**Biochemist:** This site on peroxiredoxin mixes small hydrophobic side chains and aromatic rings with several carboxylates. How does a nanobody cover the greasy parts while satisfying the charges it takes away from water?

The target sequence is: MTPARGGLALMVWSCGPGDAERAATPFVVAQAAAALDLEVEMLFTARSVHWLLAAQQGTKLGFGSEQLPVRDYLQACADAGVRILACSQALAARGLGRDALASQCAGLGGTVAFVERTQDPRWRALVF

The starting nanobody is: EVQLVESGGGLVQAGGSLRLSCVASGITHGLYYMAWYRQPPGNERDWVATIIGRFTGYADSVKGRFTVSRDNAKNTLYLQMNSLEPEDTATYYCWDRLRGIWGQGTLVTVSS

Folding the sequences together gives this model.
Amino acid sequence: MTPARGGLALMVWSCGPGDAERAATPFVVAQAAAALDLEVEMLFTARSVHWLLAAQQGTKLGFGSEQLPVRDYLQACADAGVRILACSQALAARGLGRDALASQCAGLGGTVAFVERTQDPRWRALVF
Amino acid sequence: EVQLVESGGGLVQAGGSLRLSCVASGITHGLYYMAWYRQPPGNERDWVATIIGRFTGYADSVKGRFTVSRDNAKNTLYLQMNSLEPEDTATYYCWDRLRGIWGQGTLVTVSS
């Protein structure tokens, strides 16, 4: 059995709709990690779950005048093998369920699973 | 060391076309998040076009006239520029977002 490759777990919680550059950055980090052949998971929680909503796929984010729909960032990450997870508690707090999520979202996640990543020596964790 | 080198600039009449290339060297992985920016004389760099994964986005001023594309087998980013206007005159730069590097630029001059 070959050793498992490294992993990068990203918790995204601090960025909301009003900060397009802050919201774009975790996608760039995730995509860079995938390009370095790491396993990558992103957990969106708190107000940041906004970026995973199907109704928000056309909402722009980016850097300065470069503004692209969030769906392009989501799909580029998903195509690169990034597992994109929505916090079930954050959805419930908004009266939403799994059917509100963009198709690029791999599923639901939670805080316990993220903490488990921080305890696994093969993984590094970053919070945005 | 990764380097980006643009080419294909030059003098062109209004209404004409040019195709810019940006060749990446020293790359061990593909080009995933690439962009074209331009710097008109006396101005700051402005975003022109982006390719991220299989998706593209364009500044409003170039939509319908410019097309960004990529050939990862050749580590090359392209910008096809059609229906050029004098306002398109600028130095055009290739940008690799994931690696944080710029090319040295290629000058496009559009005469009336």

**Structural biologist:** The structures and outcomes I describe all come from a structural model, so they are plausible predictions that no measurement has verified. Numbering runs sequentially along each chain, without an antibody scheme. Each mutant is made from, and compared with, the best design so far, the template.

**Biochemist:** What happens with I52L+F55V, in CDR2?

**Structural biologist:** Ile52 rests against the target's Gln31, Tyr73 and Ala76, and Phe55 against its Asp72 and Gln75. The pair is predicted to be neutral, so the template stays. Leu52 keeps Tyr73 and Ala76, and Val55 only Asp72. The binder also loses Arg54's salt bridge to target Asp79 and Leu98's contact with target Val28.

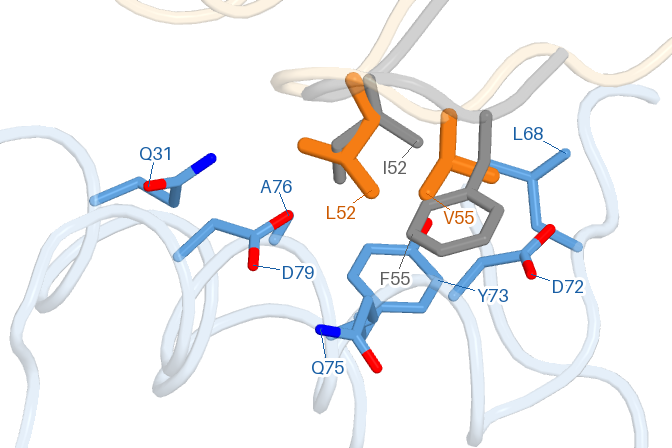
I52L+F55V, with old side chains gray, new ones orange and target residues, including Asp72, Tyr73 and Ala76, blue. Each close-up shows one of several predicted models, with close polar atoms joined by dashes; the text goes by what most predictions agree on, which may be fewer bonds.

**Biochemist:** And F55H+G57A?

**Structural biologist:** Phe55 lies on the target's Asp72 and Gln75, while Gly57 only grazes its Leu68. Computed binding is about unchanged, and neither substitution is kept. His55 holds the same partners and Ala57 meets Leu68, with no evident net gain.

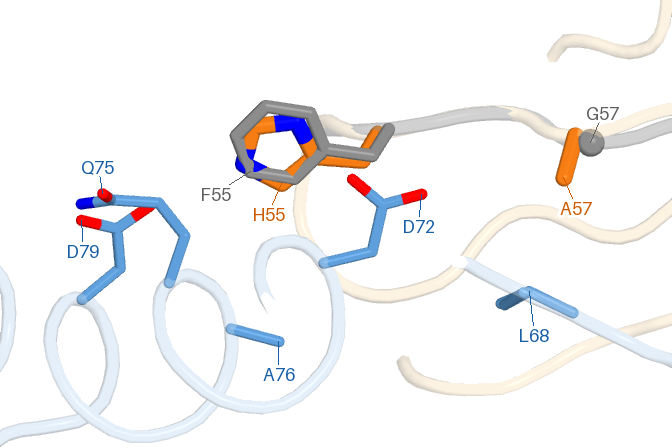
F55H+G57A beside the target's Leu68, Asp72 and Gln75.

**Biochemist:** What about I52L alone?

**Structural biologist:** Ile52 again starts against the target's Gln31, Tyr73 and Ala76. The modelled interface improves, and this mutant becomes the template. Leu52 trades Gln31 for Leu68 and Asp72, probably because branching farther from the backbone suits this patch. In the binder's framework, Tyr37 gains a hydrogen bond to target Glu66, while Trp47 loses its backbone bond to target Ser65. By inference, F55V offsets this benefit in the earlier pair.

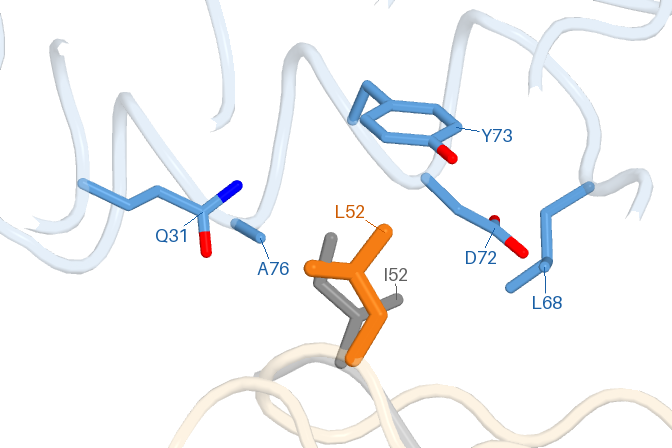
I52L among the target's Gln31, Leu68, Asp72, Tyr73 and Ala76.

**Biochemist:** How does L98V fare in CDR3?

**Structural biologist:** Leu98 covers Val28, Gln31 and Ala32 on a target helix. With valine, computed binding goes down, so leucine stays. Val98 retains only Ala32 and seems too short to span that surface.

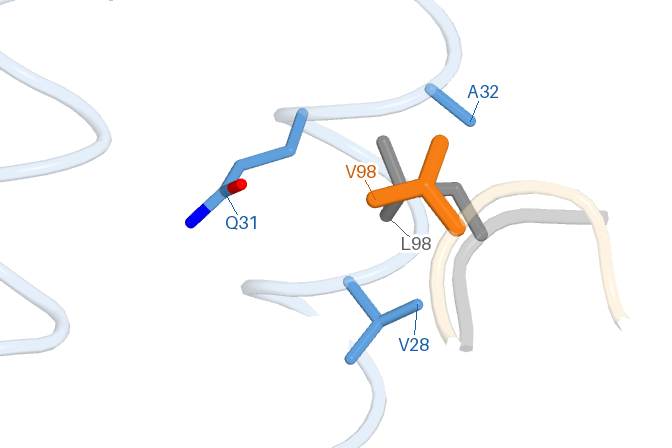
L98V facing the target's Val28, Gln31 and Ala32.

**Biochemist:** And R54V, back in CDR2?

**Structural biologist:** Arg54 forms a salt bridge with the target's Asp79. The substitution is predicted to destabilize the complex and is dropped. Val54 hardly reaches the aspartate and cannot pair with its charge, which is the likely cost.

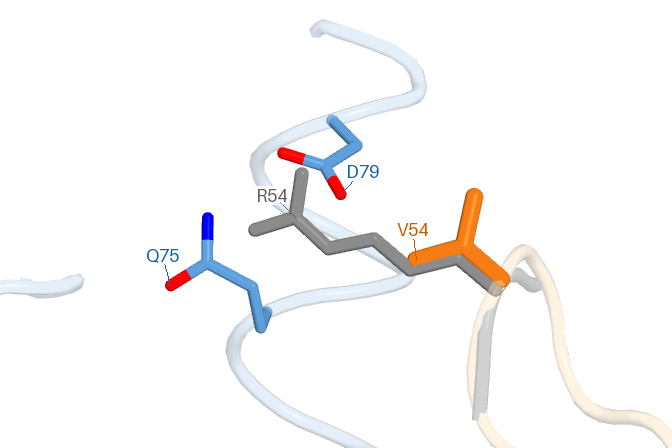
R54V near the target's Gln75 and Asp79.

**Biochemist:** What does H29R+Y32M do in CDR1?

**Structural biologist:** In the template, His29 touches the target's Ala35, and Tyr32 has no consistent partner. This mutant is predicted to stabilize the complex, and both substitutions carry forward. Arg29 keeps Ala35 and adds a salt bridge to Asp37 in a target loop. Met32 makes no lasting contact, and the binder's Leu98 leaves target Ala32. The new charge pair is a plausible explanation, although the two substitutions are not separated.

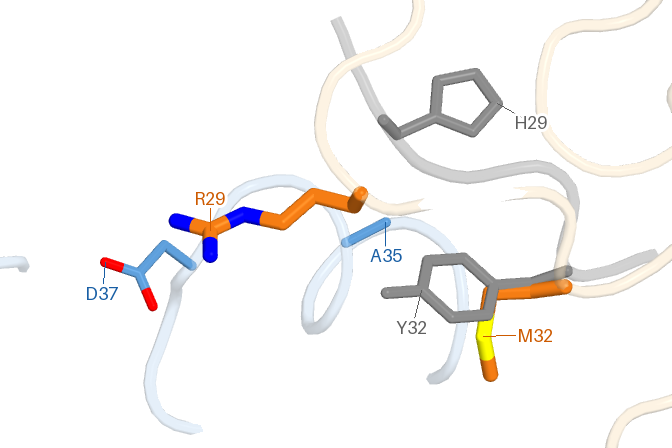
H29R+Y32M with the target's Ala35 and Asp37.

**Biochemist:** What about Y33E+T50D?

**Structural biologist:** Tyr33, in CDR1, contacts the target's Val28 and Tyr73 and hydrogen-bonds to its Glu66 and Tyr73. Thr50, in CDR2, also bonds to Glu66, lying against it and target Leu68. The modelled interface deteriorates severely, and the template stands. No reliable binding arrangement emerges, perhaps because two added carboxylates would crowd Glu66.

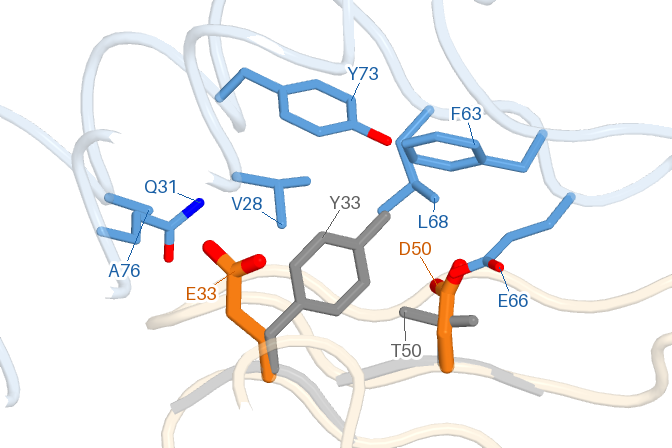
Y33E+T50D laid onto the template's pose, near the target's Val28, Glu66, Leu68 and Tyr73.

**Biochemist:** How does R29N+R54Y compare?

**Structural biologist:** Arg29 pairs with the target's Asp37 and touches Ala35; Arg54 pairs with its Asp79 and touches Gln75. The mutant is far inferior by the score and is set aside. Asn29 and Tyr54 merely brush the target, so both salt bridges disappear. The binder's Tyr33 also loses its hydrogen bonds and its contact with target Val28, and binder Lys63 approaches the like-charged target Lys60. Despite some new packing elsewhere, these changes suggest that the arginines help position the whole interface.

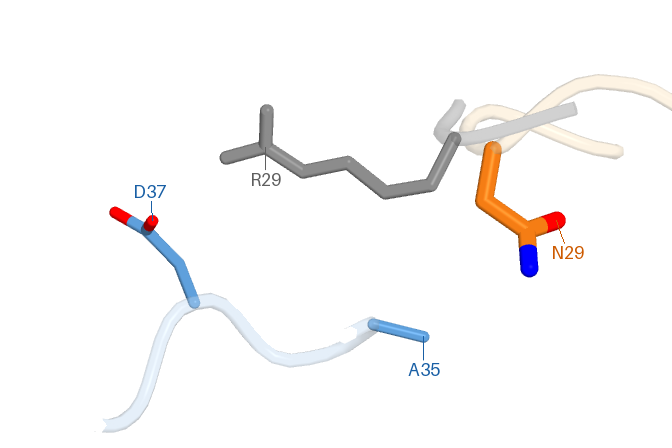
R29N beside the target's Ala35 and Asp37.

**Biochemist:** What follows from R97E, in CDR3?

**Structural biologist:** Arg97 lies against the target's Val28 and Phe63 and forms a salt bridge with its Glu66. Reversing the charge is predicted to be strongly deleterious, so arginine remains. The model cannot place this mutant with confidence; presumably attraction to Glu66 turns into repulsion.

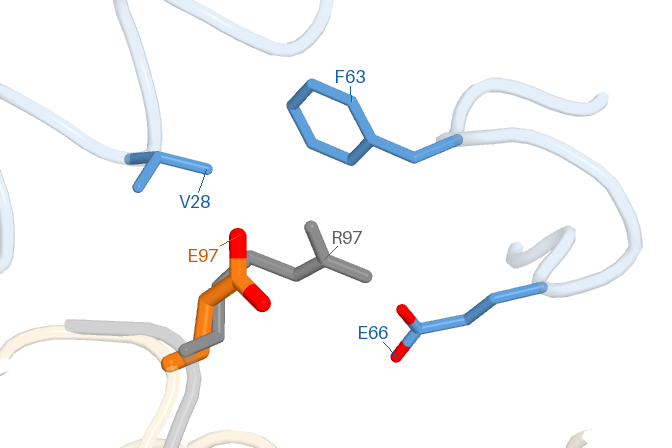
R97E with the target's Val28, Phe63 and Glu66.

**Biochemist:** And T50D by itself?

**Structural biologist:** Thr50 hydrogen-bonds to the target's Glu66 and sits against its Leu68. Computed binding goes down sharply, and threonine stays. Again there is no dependable docked structure, so Asp50 is enough to cause that without Glu33. It probably puts a negative charge where Glu66 needs a hydrogen-bond donor.

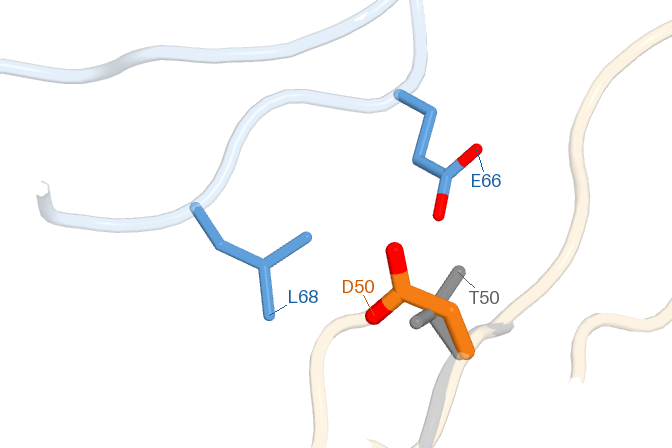
T50D laid onto the template's pose, beside the target's Glu66 and Leu68.

**Biochemist:** What does G57F do?

**Structural biologist:** Gly57 makes only glancing contact with the target's Leu68. Phenylalanine is predicted to destabilize the complex greatly and is not adopted. With no trustworthy arrangement, contacts cannot explain this. Since alanine is tolerated in an earlier pair, I suspect the ring is too bulky.

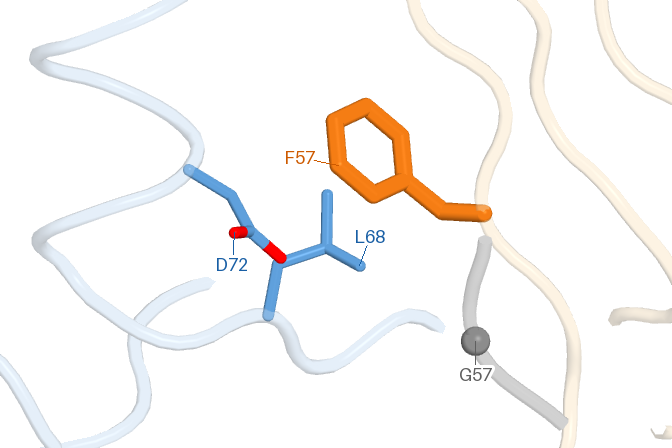
G57F near the target's Leu68 and Asp72.

**Biochemist:** What about Y33H+F55G?

**Structural biologist:** Tyr33 touches the target's Val28 and Tyr73 and bonds to its Glu66 and Tyr73; Phe55 covers its Asp72 and Gln75. Computed binding goes up, making this the template. His33 stays against Tyr73 and hydrogen-bonds to target Gln31, while Gly55 scarcely meets Asp72. The new bond may help, or glycine may relax CDR2, but the contacts alone do not explain the gain, and neither substitution can take sole credit.

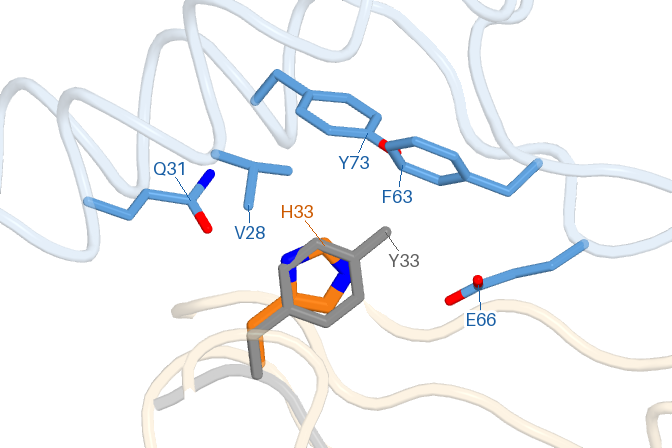
Y33H among the target's Val28, Gln31, Glu66 and Tyr73.

**Biochemist:** How does R29E+R97K fare?

**Structural biologist:** Arg29 contacts the target's Ala35 and pairs with Asp37, while Arg97 spans its Val28, Phe63 and Glu66. The modelled interface deteriorates greatly, so both arginines stay. Glu29 loses steady contact, plausibly repelled by Asp37. Lys97 preserves the Glu66 salt bridge but gives up Val28 and Phe63, and the binder's His33 comes off target Tyr73.

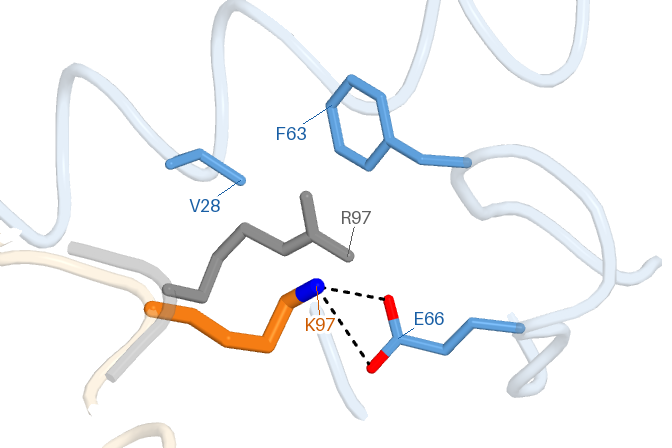
R97K beside the target's Val28, Phe63 and Glu66.

**Biochemist:** And L52I+G57N?

**Structural biologist:** Leu52 nestles among the target's Leu68, Asp72, Tyr73 and Ala76, with Gly57 just reaching Leu68. This mutant is inferior by the score and is not kept. Ile52 retains only Leu68 and Tyr73. Asn57 contacts Leu68 and bonds to the backbone of target Gln67, and binder His33 gains a bond to target Glu66. Those bonds apparently fail to repay the lost packing, consistent with the earlier preference for leucine.

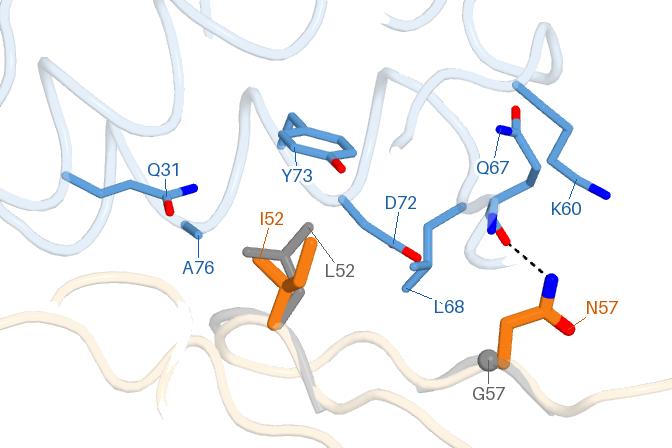
L52I+G57N with the target's Gln67, Leu68, Asp72, Tyr73 and Ala76.

**Biochemist:** What happens with T50I+R99P?

**Structural biologist:** Thr50 offers its hydroxyl to the target's Glu66 and touches Leu68; Arg99, in CDR3, only skims its Ala35. The pair is predicted to be highly deleterious, leaving the template unchanged. Ile50 still contacts Glu66 and Leu68 but lacks the hydrogen bond, and Pro99 has no stable partner. Covering a carboxylate without bonding to it may be costly, though proline could also distort CDR3.

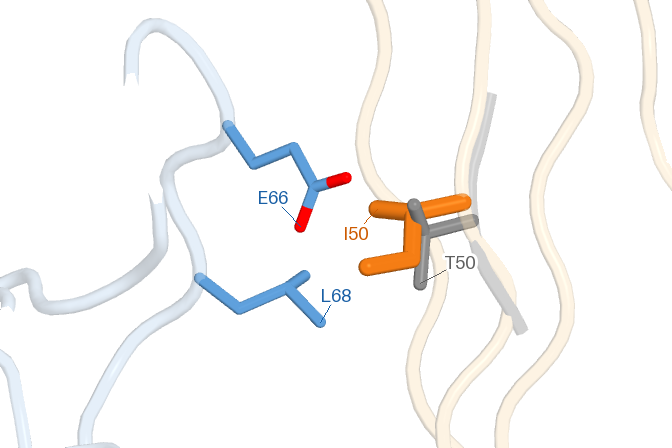
T50I against the target's Glu66 and Leu68.

**Biochemist:** What about T56N+R97K?

**Structural biologist:** Thr56, in CDR2, sits at the fringe of the target's Leu68 and Asp72, while Arg97 engages its Val28, Phe63 and Glu66. Computed binding goes down, and neither substitution is retained. Asn56 remains marginal. Lys97 again keeps the salt bridge without Val28 and Phe63, and binder His33 again leaves target Tyr73, although Met32 gains target Ala80. The repetition suggests that arginine's broad guanidinium matters beyond its charge, but lysine is never tried alone.

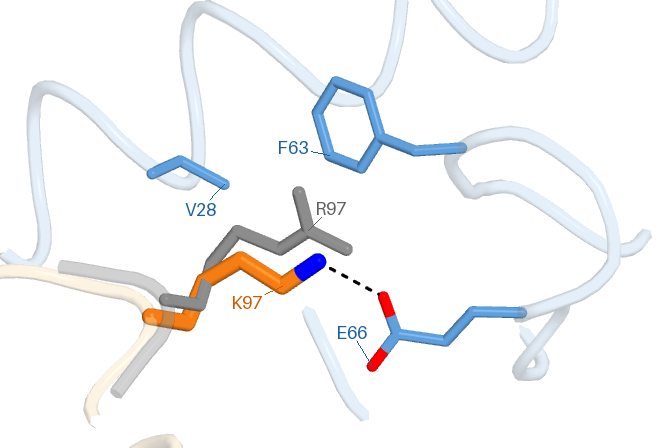
R97K near the target's Val28, Phe63 and Glu66.

**Biochemist:** And M32S?

**Structural biologist:** In this template, Met32 leans on the target's Gln31. The substitution is predicted to be neutral, so methionine stays. Ser32 makes no persistent contact, implying that this packing contributes little.

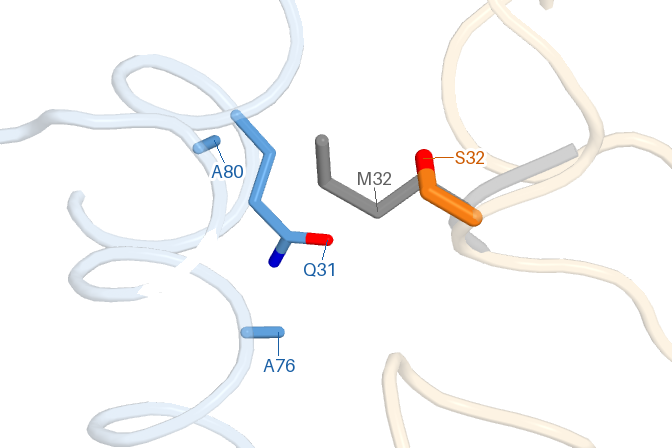
M32S with the target's Gln31, Ala76 and Ala80.

**Biochemist:** Which design comes out best overall?

**Structural biologist:** The one carrying H29R+Y32M+Y33H+I52L+F55G. It is far superior to the start by the score, and its interface is predicted with confidence.

Its sequence is: EVQLVESGGGLVQAGGSLRLSCVASGITRGLMHMAWYRQPPGNERDWVATILGRGTGYADSVKGRFTVSRDNAKNTLYLQMNSLEPEDTATYYCWDRLRGIWGQGTLVTVSS

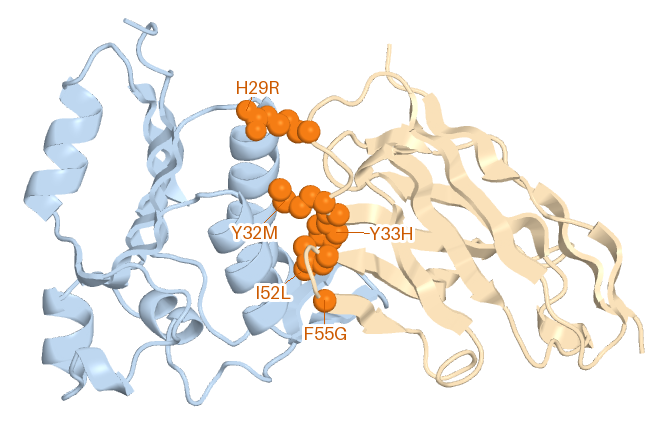
The whole final complex, with the target pale blue, the binder pale orange and side chains that differ from the start as orange spheres.

**Biochemist:** So what does this target want from a binder?

**Structural biologist:** The predictions favor a partner for each of three target carboxylates. Glu66 takes a small hydrogen-bond donor, Thr50, together with Arg97, which also covers the target's Val28 and Phe63. Asp79 takes Arg54, and Asp37 takes Arg29, though the evidence for Arg29 comes only from paired substitutions.

For packing, they favor leucine over the beta-branched alternatives tried at binder positions 52 and 98. His33, against the target's Gln31 and Tyr73, is favored in combination with Gly55, while binder position 32 seems permissive. They argue against acidic side chains near the target's Glu66, giving up the arginines, and a bulky ring at binder position 57.